Designing a nanobody against a stress-response A/B barrel protein

A lysine on one of the target's helices stands out at this site: three aromatic side chains of the starting nanobody gather around it. The target is a stress-response A/B barrel domain-containing protein from leotiomyceta. Every structure and binding outcome described here is computed, and none is measured.

Target sequence: MSTKPIRRVTLFKIPTEEGQEQLLAKYRTLPQEALKDGAPYLLDIQAGKAFPDQRAQDFTLAVSTVFKNKEDMLFYDTECTGHAGIKKVAMAVHEGVMIVYFESIFD

Starting nanobody (VHH): EVQLVESGGGLVQAGGSLRLFCAASGFTIKDALMSWLRQAPGKRREWVALITSYGRIDYADSVKDRFTISRDNAKNTVSLQMNSLKPEDTAIYFCARSEYGGFYFLDNEYDYWGQGTQVTVSS

The predicted pose of the binder on its target:
């Protein structure tokens, strides 16, 4: 049984400022809306616009989430209604998504 | 050895109904997120409906209240009942599996795809 959290980076290509603001608005309320059995379960959540930089390869918004384990990450993706709302907005405004998750060497 | 095989497509008049089936082998269908997606000629593939391993169901707005996804665990199949069909529903319909259930509208979310079944709705 792993005791290390699962850290996840999600990058979005969202070309319009309006789309970026719409998606960030959903992330602002995610800490209160992401519940498992009525209780918060995300260990951390950070989200923001990428600074302009050609190395960013047109990714314009970055999100960091931390889960206790892979089971909570699966719940986030399949059952969490707070996240479901985020995905509906992302579907409307994105031109690409990249997802990487890992156990940090510092945890 | 994971395989998904779609069936049930065909030609139907507008207002009609069709039922699509997706037969799975090499895994237990209830343990995965299963989606139907479709691709009309000259258009990008679009997500239509999903059912998760927990039994949560969702639909694209364009098909909501007309299409019903269901799962038959005994036959290891997922089906899509399509009612009140419109010419704009004409497409190749694909069944796809996602282990992770993340961003269901992304093609790379799905690790296995069926070959597709053609649905043609005439006016």
């Amino acid at each position: 049984m792993s005791t290390k959290p699962i850290r996840r980076v999600t990058l979005f290509k969202i070309p319009t400022e309006e789309g970026q603001e719409q998606l960030l608005a959903k992330y602002r309320t995610l800490p209160q809306e992401a519940l498992k059995d009525g209780a918060p379960y995300l260990l951390d959540i950070q989200a923001g616009k990428a600074f302009p930089d050609q190395r960013a390869q047109d990714f314009t918004l970055a999100v960091s989430t931390v889960f206790k384990n892979k089971e909570d990450m699966l719940f986030y993706d399949t059952e969490c209604t707070g996240h479901a709302g985020i995905k509906k907005v992302a579907m409307a405004v994105h031109e690409g998504v990249m997802i990487v998750y890992f156990e940090s060497i510092f945890d | 050895e994971v395989q998904l095989v779609e069936s049930g497509g065909g030609l139907v008049q507008a207002g009609g109904s069709l039922r699509l089936f997706c037969a799975a082998s090499g895994f237990t269908i209830k343990d995965a997120l299963m989606s139907w997606l479709r691709q009309a000629p000259g258009k990008r593939r679009e997500w239509v409906a999903l059912i998760t391993s927990y039994g949560r169901i969702d639909y694209a707005d364009s098909v909501k209240d007309r299409f019903t996804i269901s799962r038959d665990n005994a036959k290891n199949t997922v089906s899509l009942q399509m009612n009140s069909l419109k010419p704009e529903d004409t497409a190749i319909y694909f069944c796809a599996r996602s282990e992770y259930g993340g961003f269901y509208f992304l093609d790379n979310e799905y690790d296995y795809w069926g070959q597709g079944t053609q649905v043609t709705v005439s006016s």

Numbering runs sequentially along each chain and follows no antibody scheme. The lysine is target K87, and the aromatics are F103, Y104 and F105 of the binder's CDR3 loop. The binder's CDR2 loop meets target T78, E79 and K88. Each mutant is compared with the parent sequence, meaning the best design up to that point.

1. True or false: Y104→I would boost the binder's affinity for the target. False; predicted affinity falls sharply. In CDR3, Y104 rests against target K87, and with isoleucine there the binder cannot be reliably placed. A flat ring probably suits the lysine's long hydrocarbon stem better than a branched side chain does.

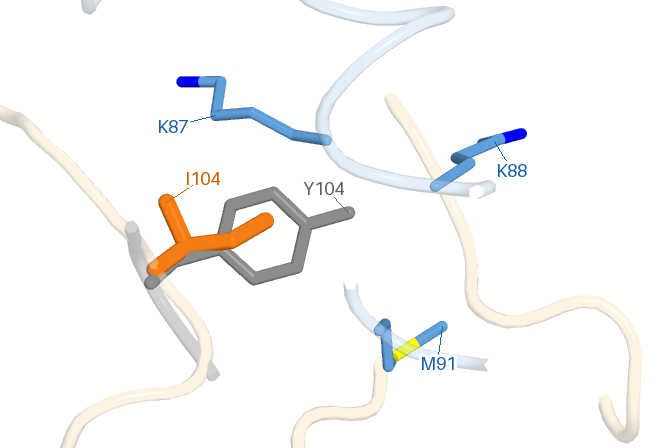
Y104→I beside target K87, K88 and M91, with the old side chain gray, the new one orange and the target's residues blue. In every panel, a dashed line is a polar contact in that particular model; the text follows the consensus of the predictions, so the two can differ.

2. Is it true that the D58→S + G101→N mutant and the parent sequence bind about equally? No; the mutant is predicted to bind far worse. D58 in CDR2 forms a salt bridge with target K88, while G101 in CDR3 skims target D77, T78 and K87. The mutant has no dependable binding geometry. Either the lost charge or crowding where glycine sat could be responsible.

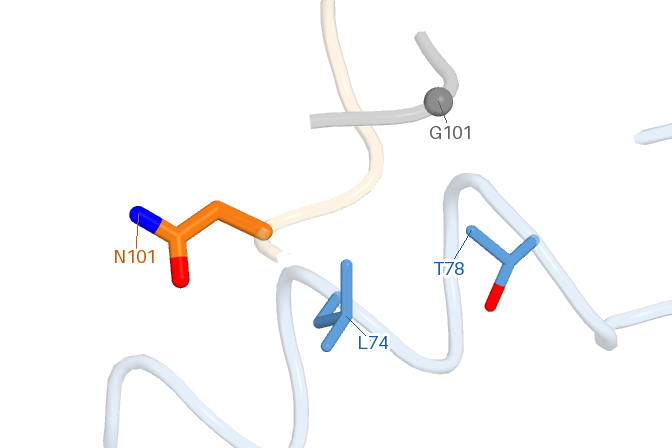
G101→N near target L74 and T78, with the mutant laid onto the parent sequence's pose.

3. Would Y100→L + F103→V be worth keeping for binding purposes? No, modelled binding declines steeply. Both lie in CDR3, where Y100 only grazes the target but F103 nestles among target T10, F12, K87 and I99. No convincing complex emerges for the mutant. Valine is plausibly too short to fill that largely nonpolar pocket, though its effect is not isolated.

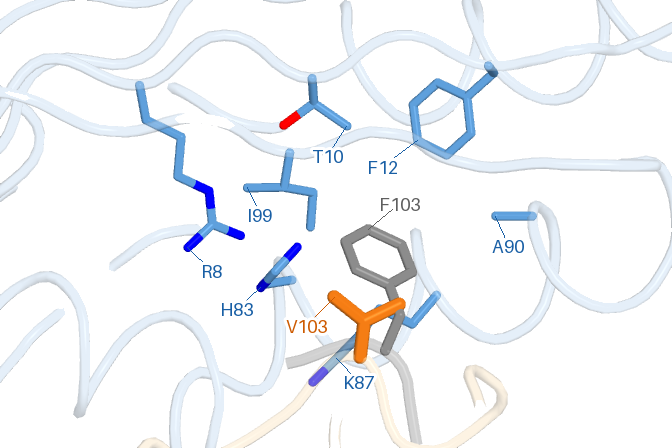
F103→V among target residues including T10, F12, K87 and I99.

4. Does the Y54→R + Y100→T mutant still hold onto the target as well as before? Yes, and it is predicted to hold better. In CDR2, Y54 leans on target E79; R54 keeps that contact, adds a backbone hydrogen bond to E79 and reaches target F75. T100, like the tyrosine, only brushes the target. Binder T52 also settles against E79, and binder G101 gains a backbone hydrogen bond to target K87. A positive charge probably suits the acidic E79, but either mutation may contribute. Both enter the parent sequence.

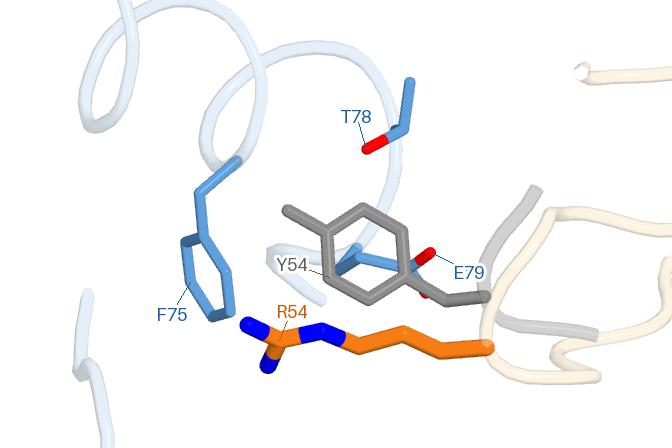
Y54→R beside target F75, T78 and E79.

5. True or false: I29→V + Y104→H would raise affinity. False; computed affinity stays about level, and neither is kept. Position 29 in CDR1 makes no lasting target contact with either side chain. H104 trades the tyrosine's close contact with target K87 for a light touch on K87 and M91, and binder Y59 loses a backbone hydrogen bond to target K88.

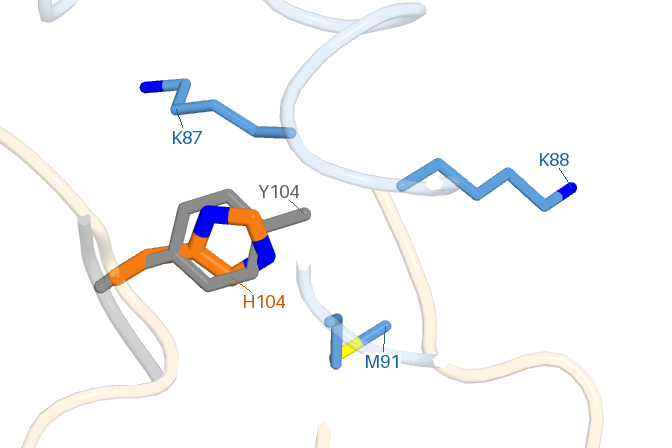
Y104→H near target K87, K88 and M91.

6. Do the Y104→H mutant and the parent sequence bind about equally? Yes, about equally in the prediction, so the parent sequence stands. Histidine again sits loosely by target K87 and M91, and the bond from binder Y59 again disappears, while binder R54 gains a salt bridge with target D37. Set against isoleucine, this suggests that position 104 prefers a ring.

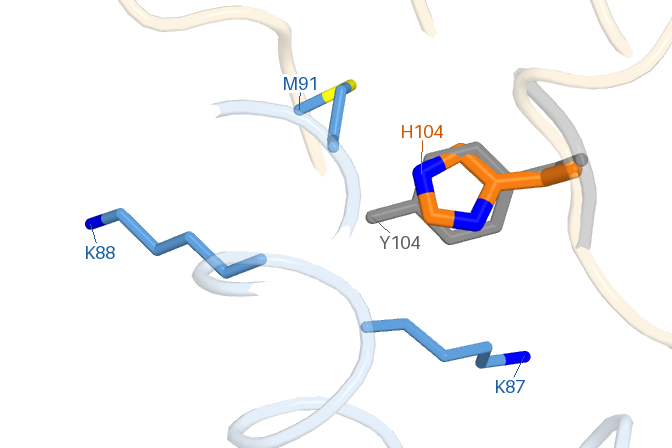
Y104→H as a single mutation, with target K87, K88 and M91.

7. If E109→A were adopted, would it be worth keeping? Yes, predicted binding improves, and it joins the parent sequence. Neither side chain at this CDR3 position steadily touches the target, so the effect appears indirect. Binder S53 gains a backbone hydrogen bond to target E79, and binder R54 a salt bridge with target D37. Meanwhile binder R56 loses contact with E79, and binder G101 its bond to target K87. These mixed shifts do not clearly explain the gain.

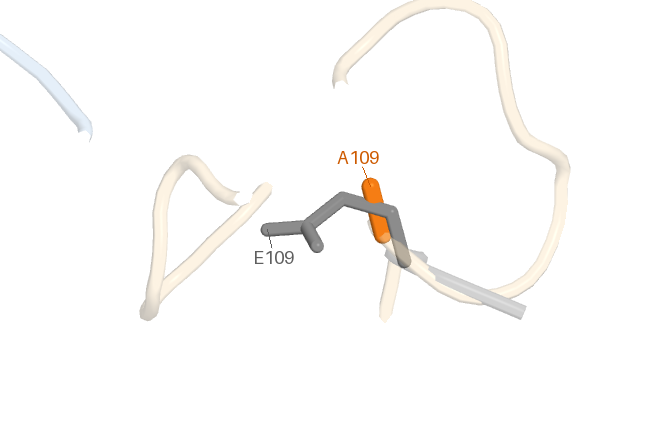
E109→A, with no target residue close enough to be drawn.

8. Does the R54→K mutant grip the target as well as before? Yes, its expected grip is about the same, and arginine stays. Lysine retains the contact and backbone hydrogen bond with target E79 but gives up target F75 and the D37 salt bridge. Binder S53 still bonds to E79, though differently. The F75 and D37 contacts therefore seem dispensable here.

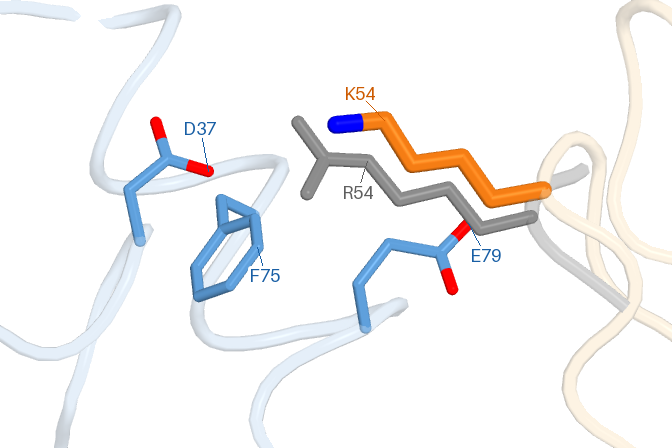
R54→K beside target D37, F75 and E79.

9. True or false: Y59→D would strengthen binding. False; modelled affinity hardly moves, and the mutation is left behind. Both residues at this CDR2 position make a backbone hydrogen bond to target K88, which may be why the side chain matters little. Binder R56 no longer sits near the like charge of target K87, with no evident benefit.

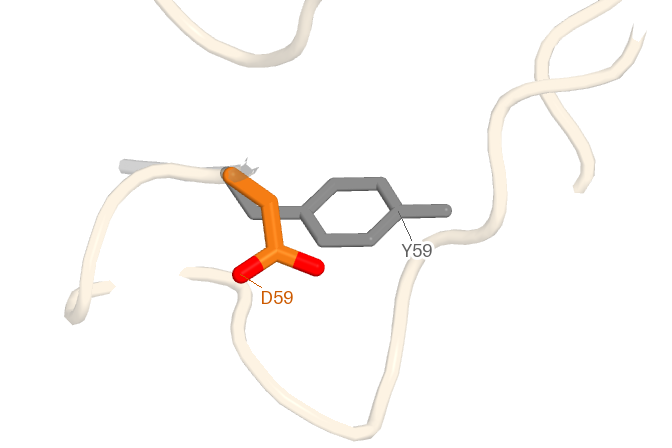
Y59→D, with no target residue near enough to appear.

10. Is it true that the S53→Y mutant binds about as well as the parent sequence? Yes, the two are predicted to bind about equally, and serine stays. In CDR2, S53 makes a backbone hydrogen bond to target E79, whereas tyrosine lies across target L74, T78 and E79. The added surface may simply offset the lost bond.

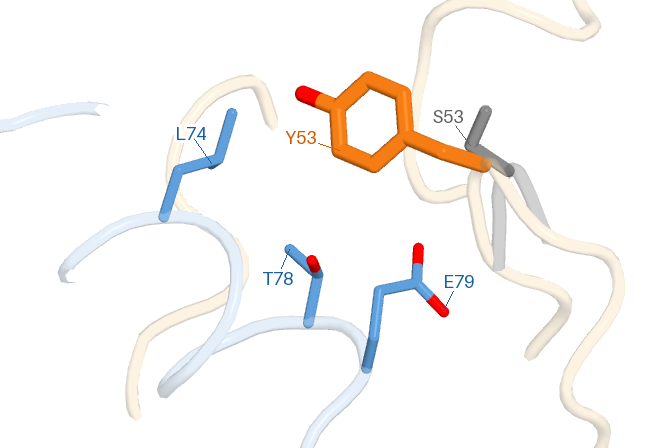
S53→Y beside target L74, T78 and E79.

11. Would R56→K + D58→E be worth adopting? No, computed binding declines greatly. In CDR2, R56 hydrogen-bonds to the backbone of target T78, and D58 pairs with target K88. Afterward K56 merely grazes target A84, and E58 finds no steady partner. Binder S53 loses its bond to target E79, and binder R54 lets go of target D37 and F75. Both charges are preserved, so side-chain shape or reach seems to matter at one position or both.

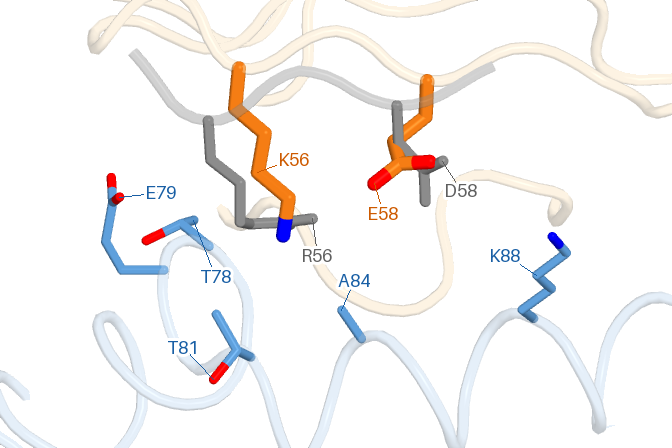
R56→K + D58→E with target T78, E79, T81, A84 and K88.

12. Does the T52→R + F105→V mutant hold on as well as its parent sequence? No, it is predicted to hold on far less well. T52 in CDR2 touches and hydrogen-bonds to target E79, while F105 in CDR3 fits among target K87, A90, M91 and H94. The mutant's placement on the target is uncertain. Arginine may be too bulky, valine too small, or both.

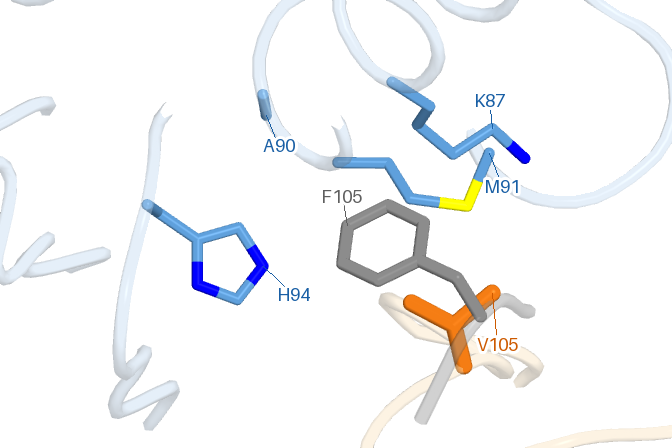
F105→V among target K87, A90, M91 and H94.

13. True or false: R56→K alone would boost affinity. False; predicted affinity drops a long way. The hydrogen bond to the target T78 backbone gives way to faint contact with target E79 and T81. Binder L33, S53 and R54 also lose links to target T78, E79 and D37, respectively. Arginine's broad guanidinium group may anchor this region in a way that lysine's single amine cannot.

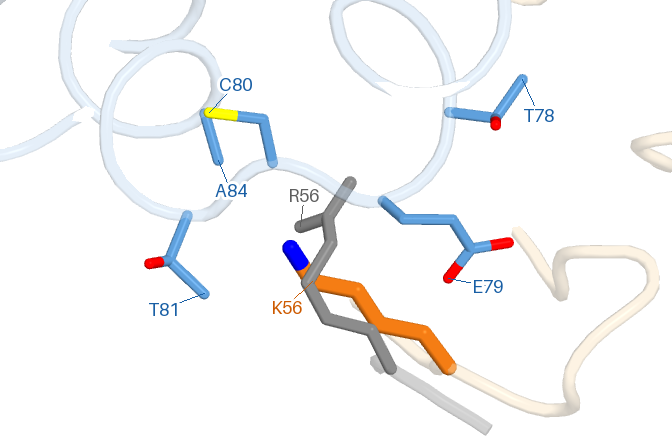
R56→K near target T78, E79, C80, T81 and A84.

14. With A109 now in place, do the Y104→H mutant and the parent sequence bind about equally? No; the mutant is predicted to bind better and becomes the parent sequence. Close contact with target K87 again turns into a light touch on K87 and M91, and binder D58 and Y59 both lose their links to target K88. The contacts do not explain the gain. Since the same mutation is neutral alongside E109, its value may depend on the surrounding sequence.

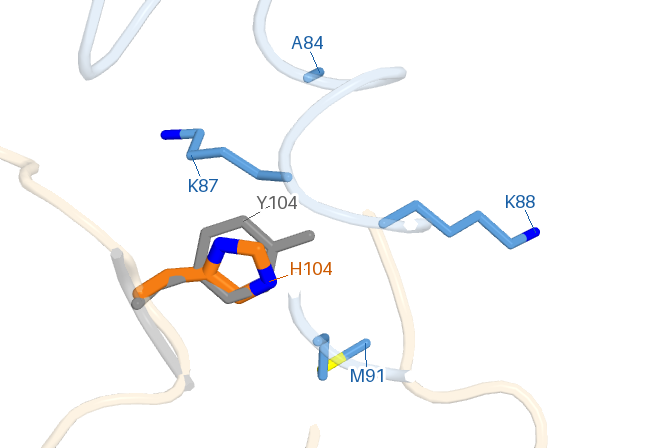
Y104→H with target A84, K87, K88 and M91.

15. If F105→L were adopted, would it help binding? No, expected binding declines severely. Phenylalanine spans target K87, A90, M91 and H94, but leucine retains only M91. Binder W47, F103 and L106 lose contact with target M91, T10 and V97, respectively. Gains elsewhere, including the restored salt bridge from binder D58 to target K88, do not compensate. This patch seems to need the breadth of a ring as well as nonpolar character.

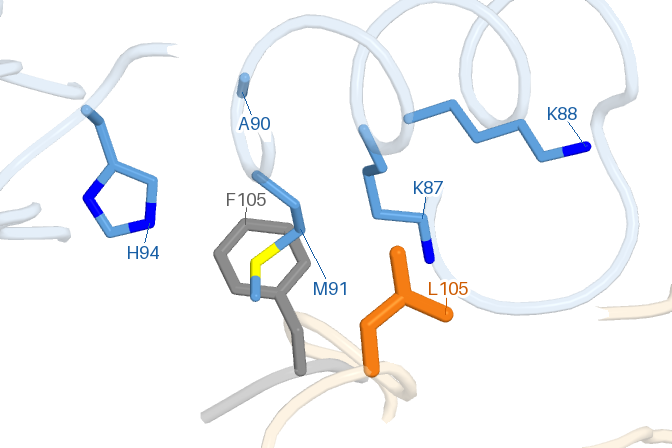
F105→L among target K87, K88, A90, M91 and H94.

16. Alongside H104, does the R56→K mutant hold the target as well as before? No, its modelled hold is much weaker. Lysine hydrogen-bonds to target T81 in place of the T78 backbone, and binder S53 gains a hydrogen bond to target E79. Apparently neither replaces what arginine provides.

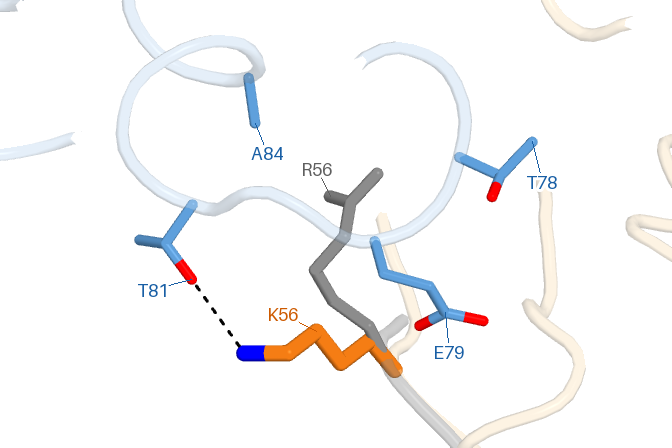
R56→K beside target T78, E79, T81 and A84.

17. True or false: R56→T would increase affinity. False; computed affinity goes down sharply. The short threonine loses the bond to target T78 and only skims E79. Binder R54 leaves target F75, although binder H104 draws closer to target K87. Together with the lysine results, this suggests that both arginine's reach and its hydrogen-bonding tip matter.

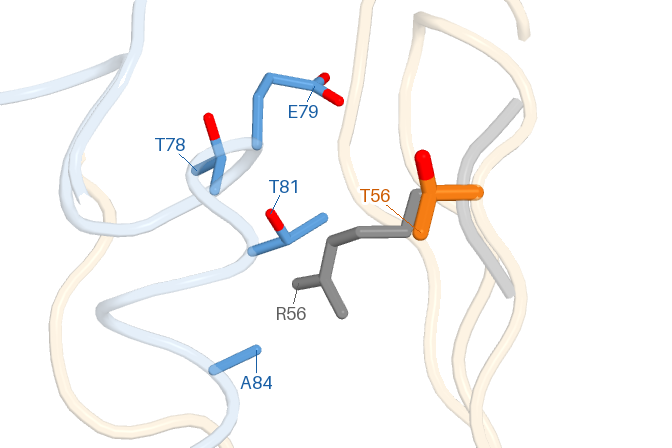
R56→T beside target T78, E79, T81 and A84.

18. Is it true that the E99→D mutant and the parent sequence bind about equally? Yes, predicted binding is much the same, and glutamate stays. Either acid at this CDR3 position makes only glancing contact with target L74, so shortening it probably disturbs little.

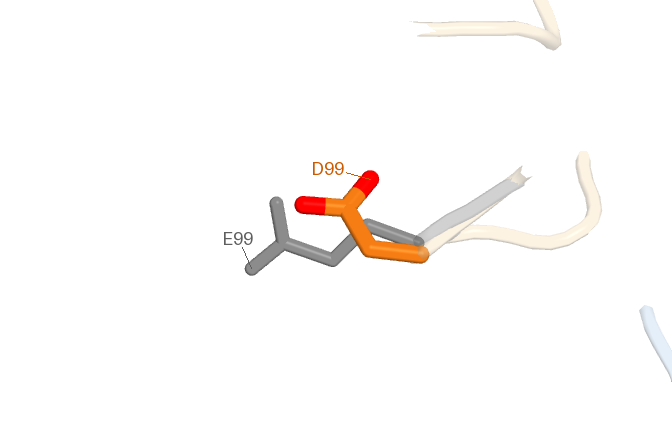
E99→D, with no target residue close enough to show.

The best design overall carries Y54→R + Y100→T + Y104→H + E109→A. It is predicted to bind far better than the starting nanobody, and its interface is modelled with confidence.

Final sequence: EVQLVESGGGLVQAGGSLRLFCAASGFTIKDALMSWLRQAPGKRREWVALITSRGRIDYADSVKDRFTISRDNAKNTVSLQMNSLKPEDTAIYFCARSETGGFHFLDNAYDYWGQGTQVTVSS

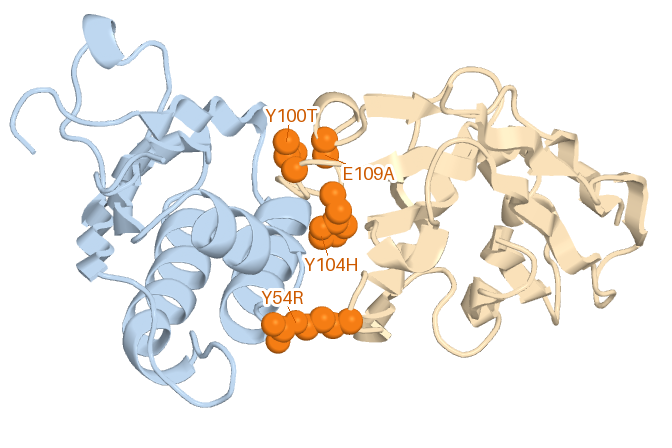
The whole final complex, with the target pale blue, the binder pale orange and the side chains that differ from the start as orange spheres.

What does this target want from a binder? In CDR3, the predictions favor two large aromatic side chains flanking target K87, which also takes a backbone hydrogen bond from binder G102. Binder F103 reaches target T10, F12, V97 and I99, while binder F105 covers target A90, M91 and H94. The case for F105 is firmer, because F103 is never mutated alone. Binder W47 and L106 extend this nonpolar surface onto target M91 and V97.

In CDR2, the predictions favor polar groups directed at target T78 and E79. These include arginine at binder position 56 for the T78 backbone, and hydrogen bonds from positions 52 to 54 for E79, with arginine or lysine serving about equally at 54. Elsewhere in the binder, they favor alanine over glutamate at 109 and a ring at 104, preferably histidine once A109 is present. Target K88 ends up paired with binder framework residue D61, so the D58 salt bridge appears optional.

The changes to avoid, by these predictions, are lysine or threonine at binder position 56, isoleucine at 104, and smaller aliphatic side chains at 105 and probably 103. Positions 29, 53, 59 and 99 tolerate the mutations tried but show no predicted gain from them.